# Reading a minibinder's interface with acyl carrier protein

The starting design is a 91-residue helical minibinder that rests mainly its first two helices against an acyl carrier protein from Actinomycetes.

Target: MVITANDIRTILIEGRTLAGVEDVEDDAEILVDSFSLAWLDHNLKTDFGVELDLREVRVEDFSSINRITDYVNALAAGNTAKSGESR

Starting binder: SEIARAEFIAIAFIINAMFDAGPELRDDAFRVRQANPGGSLDEIVRKLSKDLAGKHIEAQEKGVKAAEGDRELVRKAAREALERNKKIILQ

Co-folded model of the target and the binder:
């Protein structure tokens, strides 16, 4: 299962994270607040069966659409050993 | 800071529990969020439907319970947020 950057973008737009800007660049810096994080977790559970570990969340993992996408796909693959992967 | 991170996480636990409670509470919270983008939890809670007050309090209590397995700062932040929210909701 692969979660795309557009999947993440759709969730963030619905959660009003992107301030009404639908064409935010995938590497552009964004601010994810607690509401947006909860909304993201809820939709990832519902749509993709992926649960975020809210206890282990780091703000930097959610600093762009691409970073969120990479983080979530690592969780979905079961590769949560923190190998230090980055783009 | 460590305190700010704990508050961020605690609020996420509470809001996640509101979403997980079912579509009625989720839609109410989302309605307020869409009308008030970037609003804090306090600002959202002030505008939740009064007809759903008891259900929102119950859901937030579950969120606080979920946060009890976390560090002391997160547990404290979650309990304090719940008590503030209950006062707002029951006005």
């Amino acid at each position: 299962m692969v979660i795309t950057a557009n999947d993440i973008r759709t969730i963030l737009i619905e959660g009003r994270t992107l301030a009404g800007v639908e064409d935010v660049e995938d590497d552009a810096e964004i601010l994810v607040d607690s509401f947006s994080l909860a909304w993201l977790d809820h939709n990832l559970k519902t749509d993709f069966g992926v649960e975020l570990d809210l206890r282990e969340v780091r703000v930097e993992d959610f600093s762009s659409i691409n970073r969120i996408t990479d983080y979530v796909n690592a969780l979905a693959a079961g590769n949560t050993a923190k190998s230090g992967e980055s783009r | 800071s460590e305190i700010a991170r704990a508050e961020f996480i605690a609020i996420a636990f509470i809001i996640n529990a509101m979403f997980d409670a079912g579509p009625e509470l989720r839609d109410d919270a989302f309605r307020v969020r869409q009308a008030n983008p970037g609003g804090s939890l306090d600002e959202i809670v002030r505008k939740l439907s009064k007809d759903l007050a008891g259900k929102h309090i119950e859901a937030q209590e579950k969120g606080v319970k979920a946060a009890e397995g976390d560090r002391e700062l997160v547990r404290k932040a979650a309990r304090e947020a719940l008590e503030r929210n209950k006062k707002i909701i029951l006005q």

Binder helix 1 lies along the target helix spanning S34 to K45, helix 2 reaches target G15, R16 and D33, and a binder loop meets target R55. All structures and binding effects here come from computation, not measurement. Each round is compared with the parent sequence, the best design so far.

## Round 1: D70H

Q: Binder loop residue D70 rests against target R55. What happens with histidine there?

A: Predicted affinity decreases. H70 still meets R55, but probably lacks aspartate's charge attraction. Binder I44 also leaves target F35.

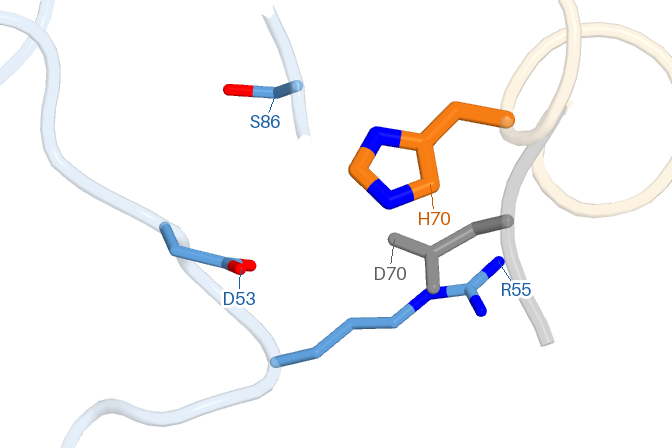
D70H near target D53, R55 and S86 (blue), with the old side chain (gray) overlaid on the pose of the new one (orange). Throughout, dashed lines are the polar contacts of just the one model drawn; some don't hold up in repeat predictions, and the text doesn't count them.

## Round 2: D70E

Q: Glutamate keeps the charge and adds length. How does it compare with binder D70 beside target R55?

A: Predicted affinity is lower. E70 finds no lasting partner, and binder R71 approaches target K45, where like charges may repel. Charge alone seems insufficient.

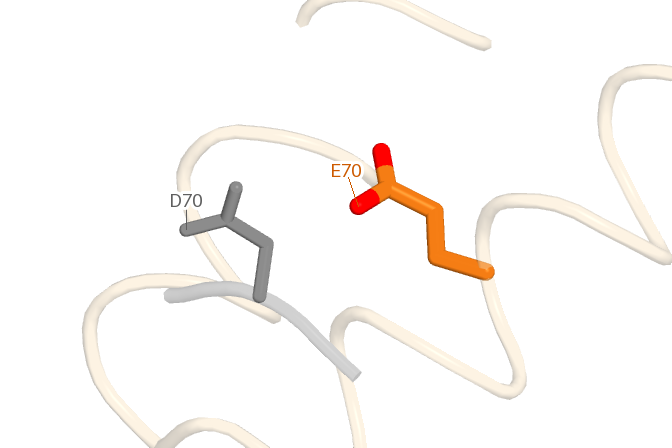
D70E, with the old binder overlaid on the new pose and no target residue nearby.

## Round 3: G69D

Q: The backbone of binder loop residue G69 hydrogen-bonds to target R55. What does aspartate do here?

A: It is predicted to be tolerated, without gain. D69 only grazes R55; charge attraction may offset the lost bond.

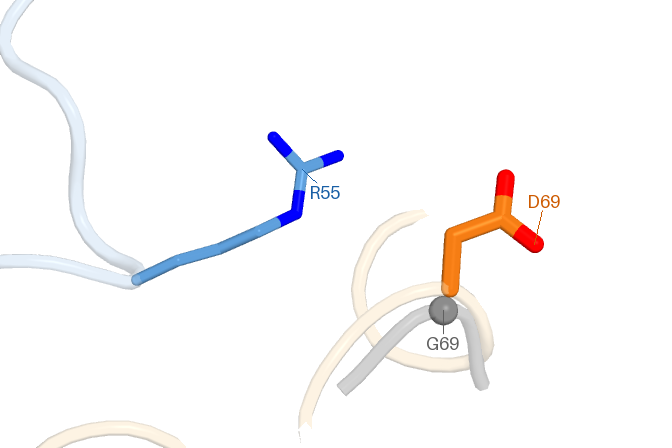
G69D beside target R55.

## Round 4: G69Y

Q: What if tyrosine replaces binder G69, the backbone partner of target R55?

A: This is predicted to destabilize the complex. Neither Y69 nor binder D70 holds R55, suggesting that the bulky ring displaces the loop.

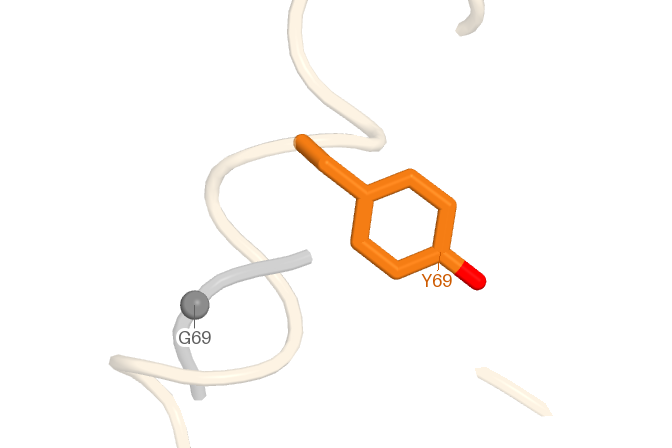
G69Y, with the old binder overlaid on the new pose and no target residue in range.

## Round 5: G69S

Q: How does small, polar serine compare with binder G69 and its bond to target R55?

A: Predicted affinity is about the same, so glycine stays. S69 also hydrogen-bonds to R55, plausibly an even exchange.

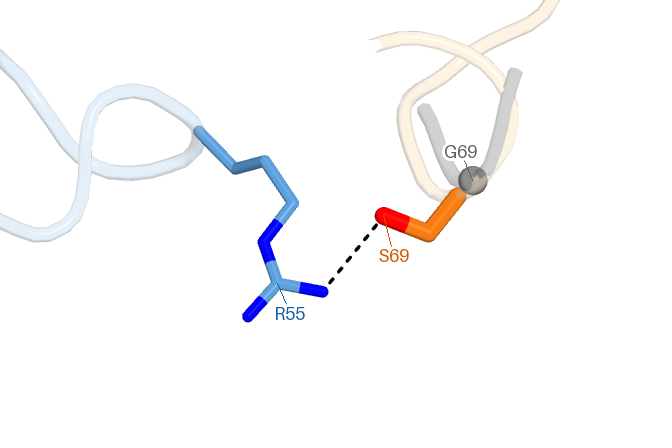
G69S beside target R55.

## Round 6: F13V

Q: F13, on binder helix 1, leans on target L54 and R55. What follows from shrinking it to valine?

A: The mutation is predicted to be tolerated, but is not kept. V13 touches only L54, and that hydrophobic contact may suffice in this parent sequence.

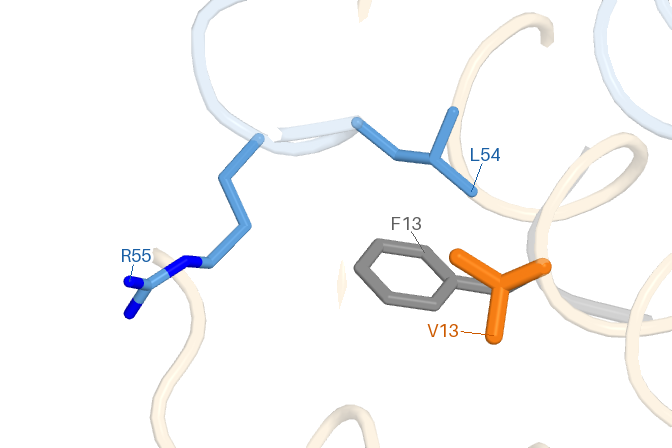
F13V with target L54 and R55.

## Round 7: I11D

Q: I11, on binder helix 1, sits against target S34. How does a charged aspartate fare?

A: Predicted affinity increases, and I11D joins the parent sequence. D11 only brushes S34, while binder I15 now settles against it. The polar side chain may suit this spot and allow closer packing nearby.

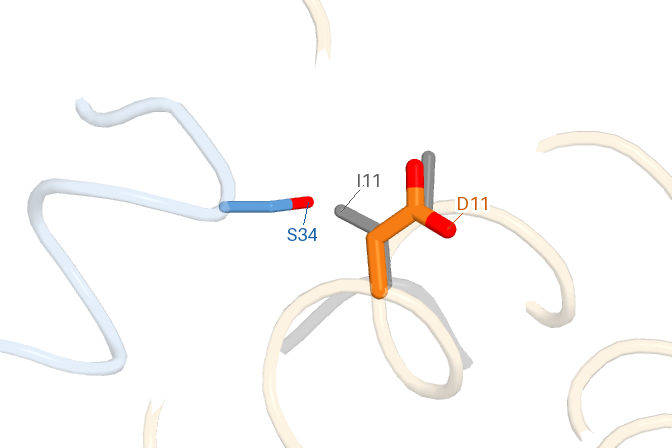
I11D beside target S34.

## Round 8: R71F

Q: Binder loop residue R71 makes glancing contact with target R55. What does phenylalanine change?

A: Predicted affinity holds level, and arginine stays. F71 has no stable contact. Target R55 loses binder D70 but gains I9, F13 and the A66 backbone, changes that may cancel.

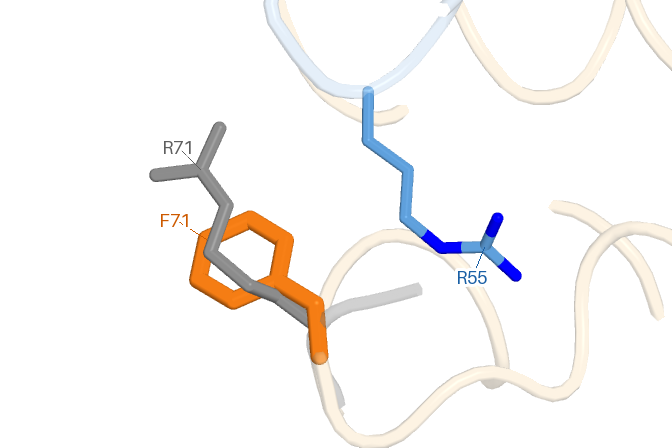
R71F near target R55.

## Round 9: N16L

Q: N16, on binder helix 1, touches target A38 and hydrogen-bonds to its backbone and to target D41. What happens with nonpolar leucine?

A: The variant is expected to be a stronger binder, and N16L is carried forward. L16 fits against target A38, D41 and H42. Burying a hydrophobic side chain probably repays more than hydrogen bonds that water could also supply.

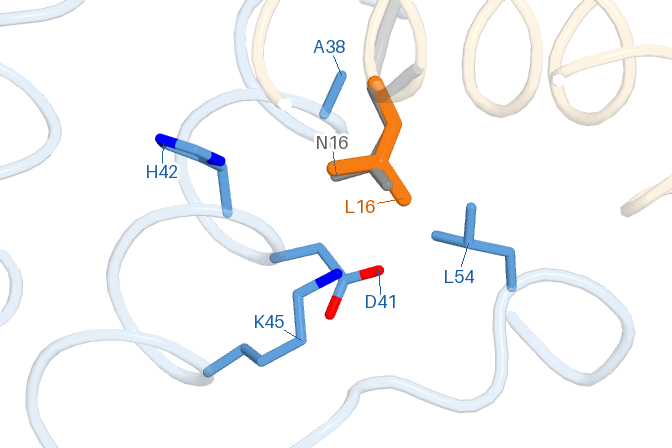
N16L among target A38, D41, H42, K45 and L54.

## Round 10: F19V

Q: F19, on binder helix 1, nestles among target F35, A38, W39 and H42. How does valine, smaller but still hydrophobic, compare?

A: Predicted affinity is lower. V19 reaches only H42, likely leaving this aromatic patch underfilled.

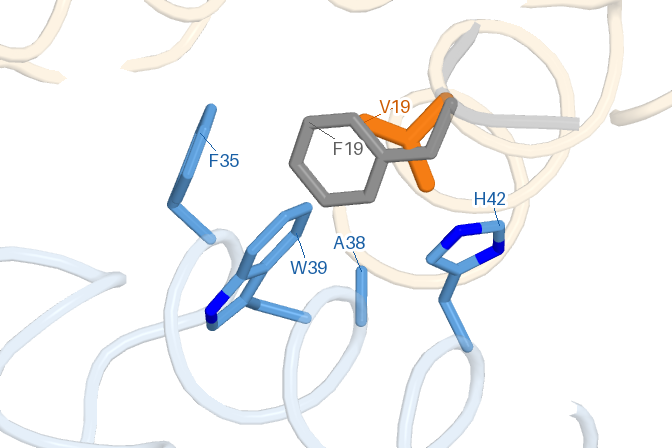
F19V with target F35, A38, W39 and H42.

## Round 11: D11A

Q: Binder D11 lightly touches target S34. What does trimming it to alanine do?

A: Predicted affinity decreases sharply. A11 grazes S34 too, so the local contacts do not explain this. Binder R33, I44 and R71 lose contacts with target R16, F35 and R55 respectively, hinting at a wider shift.

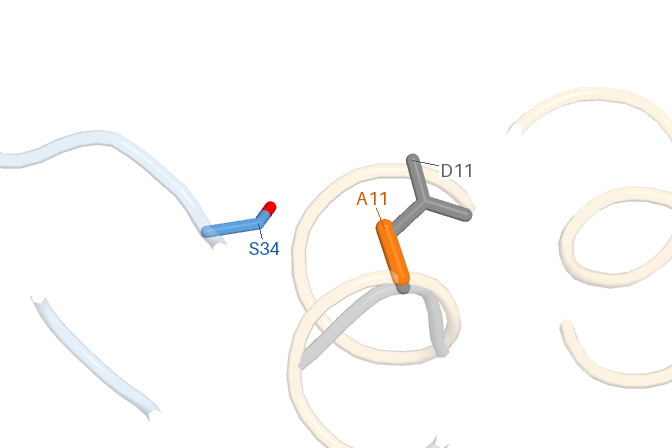
D11A beside target S34.

## Round 12: F19S

Q: What if serine takes the place of binder F19 among target F35, A38, W39 and H42?

A: This is predicted to be severely damaging. No reliable bound arrangement emerges, so new contacts cannot be assigned. Serine gives up hydrophobicity as well as bulk, which may explain why it costs more than valine.

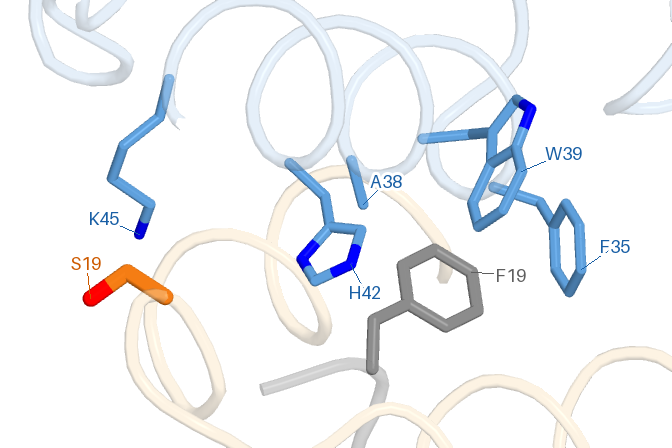
F19S overlaid on the earlier pose, with target F35, A38, W39, H42 and K45.

## Round 13: F13V

Q: With I11D+N16L in place, binder F13 rests on target L54 alone. How does valine fare in this setting?

A: Here it is predicted to destabilize the complex. V13 scarcely reaches L54, whereas in round 6 it kept that contact. The intervening mutations may have altered how the helix sits, making reach matter more.

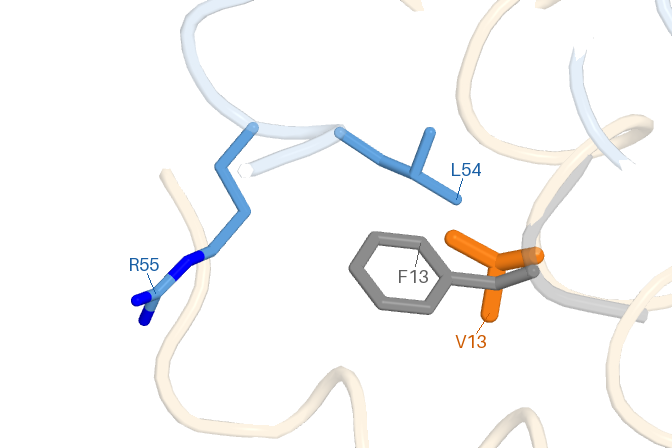
F13V beside target L54 and R55.

## Round 14: R71Y

Q: Binder R71 now hydrogen-bonds to the backbone of target R55. What does tyrosine bring?

A: Predicted affinity is essentially unchanged, and the parent sequence stands. Y71 lies against R55, while binder R5 and A66 gain hydrogen bonds to that residue, perhaps compensating for the lost one.

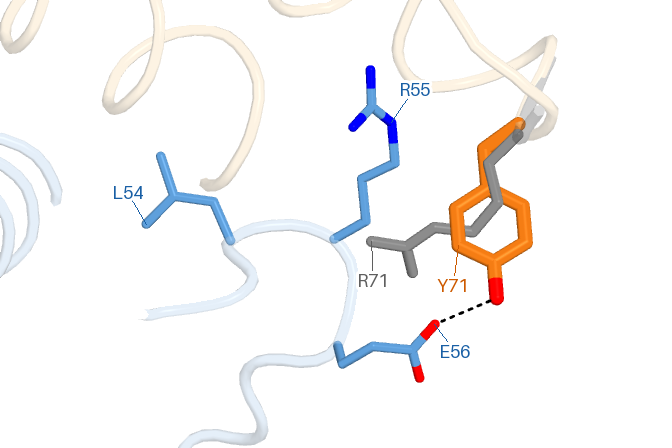
R71Y with target L54, R55 and E56.

## Round 15: R33V

Q: R33, on binder helix 2, forms a salt bridge with target D33, hydrogen-bonds to target S36 and the G15 backbone, and touches target R16 and F35. What happens with valine?

A: The variant is expected to be a far weaker binder, and its placement on the target is uncertain. Short, nonpolar valine presumably cannot replace either arginine's reach or its polar network.

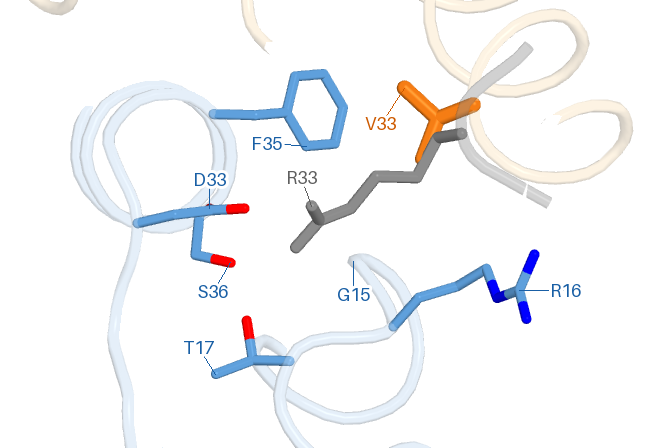
R33V with target G15, R16, T17, D33, F35 and S36.

## Round 16: F30L

Q: F30, on binder helix 2, contacts target G15, F35 and W39. How does leucine compare?

A: It is predicted to be advantageous, and F30L enters the parent sequence. L30 keeps F35 and W39 but releases G15, while binder P37 meets target A19. A slimmer hydrophobic side chain may let the neighboring loop settle closer.

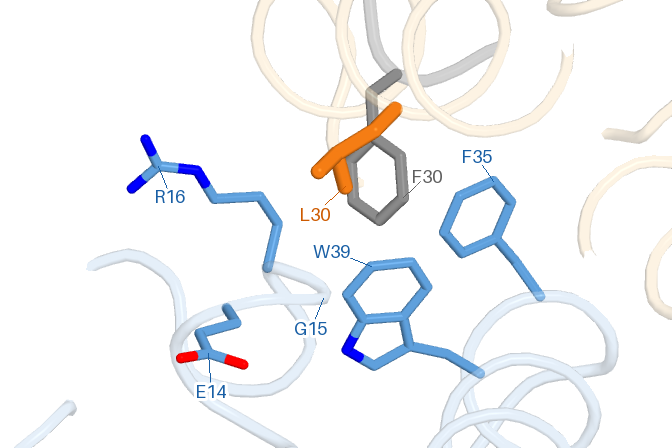
F30L with target E14, G15, R16, F35 and W39.

## Round 17: R71Q

Q: What if neutral glutamine replaces binder R71, which bonds to the backbone of target R55?

A: It is predicted to be tolerated, with no gain to carry forward. Q71 keeps the bond and rests against R55. Binder I9, A67 and E68 also engage R55, but binder P37 leaves target A19, possibly balancing those additions.

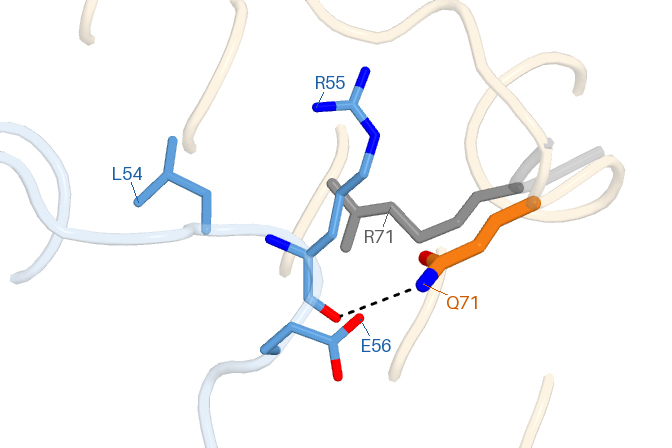
R71Q with target L54, R55 and E56.

## The design with I11D+N16L+F30L

The best design overall carries I11D+N16L+F30L, and its predicted affinity is far higher than that of the starting design. Its interface is modelled with confidence.

Final binder: SEIARAEFIADAFIILAMFDAGPELRDDALRVRQANPGGSLDEIVRKLSKDLAGKHIEAQEKGVKAAEGDRELVRKAAREALERNKKIILQ

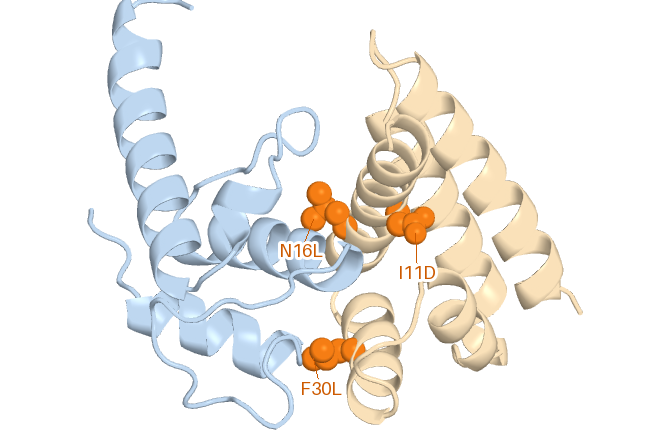
The final complex, with the target pale blue, the binder pale orange and the I11D+N16L+F30L side chains as orange spheres.

## What this target wants

The predictions favor hydrophobic cover over target F35, A38, W39 and H42: a large aromatic ring at binder position 19 and leucines at 16 and 30, alongside the untested I15 and I44. They also favor binder R33, whose long, charged side chain ties into target D33, S36 and G15. Binder position 11 prefers aspartate to isoleucine or alanine despite little direct contact, and phenylalanine is the safer choice at 13 for reaching target L54.

The binder loop facing target R55 offers no predicted gain among the variants tried. Position 71 accepts varied side chains, 69 accepts small ones, and 70 does best as aspartate. The predictions argue against tyrosine at 69, histidine or glutamate at 70 and, above all, shrinking binder F19, replacing R33 with a short nonpolar residue, or trimming D11 to alanine.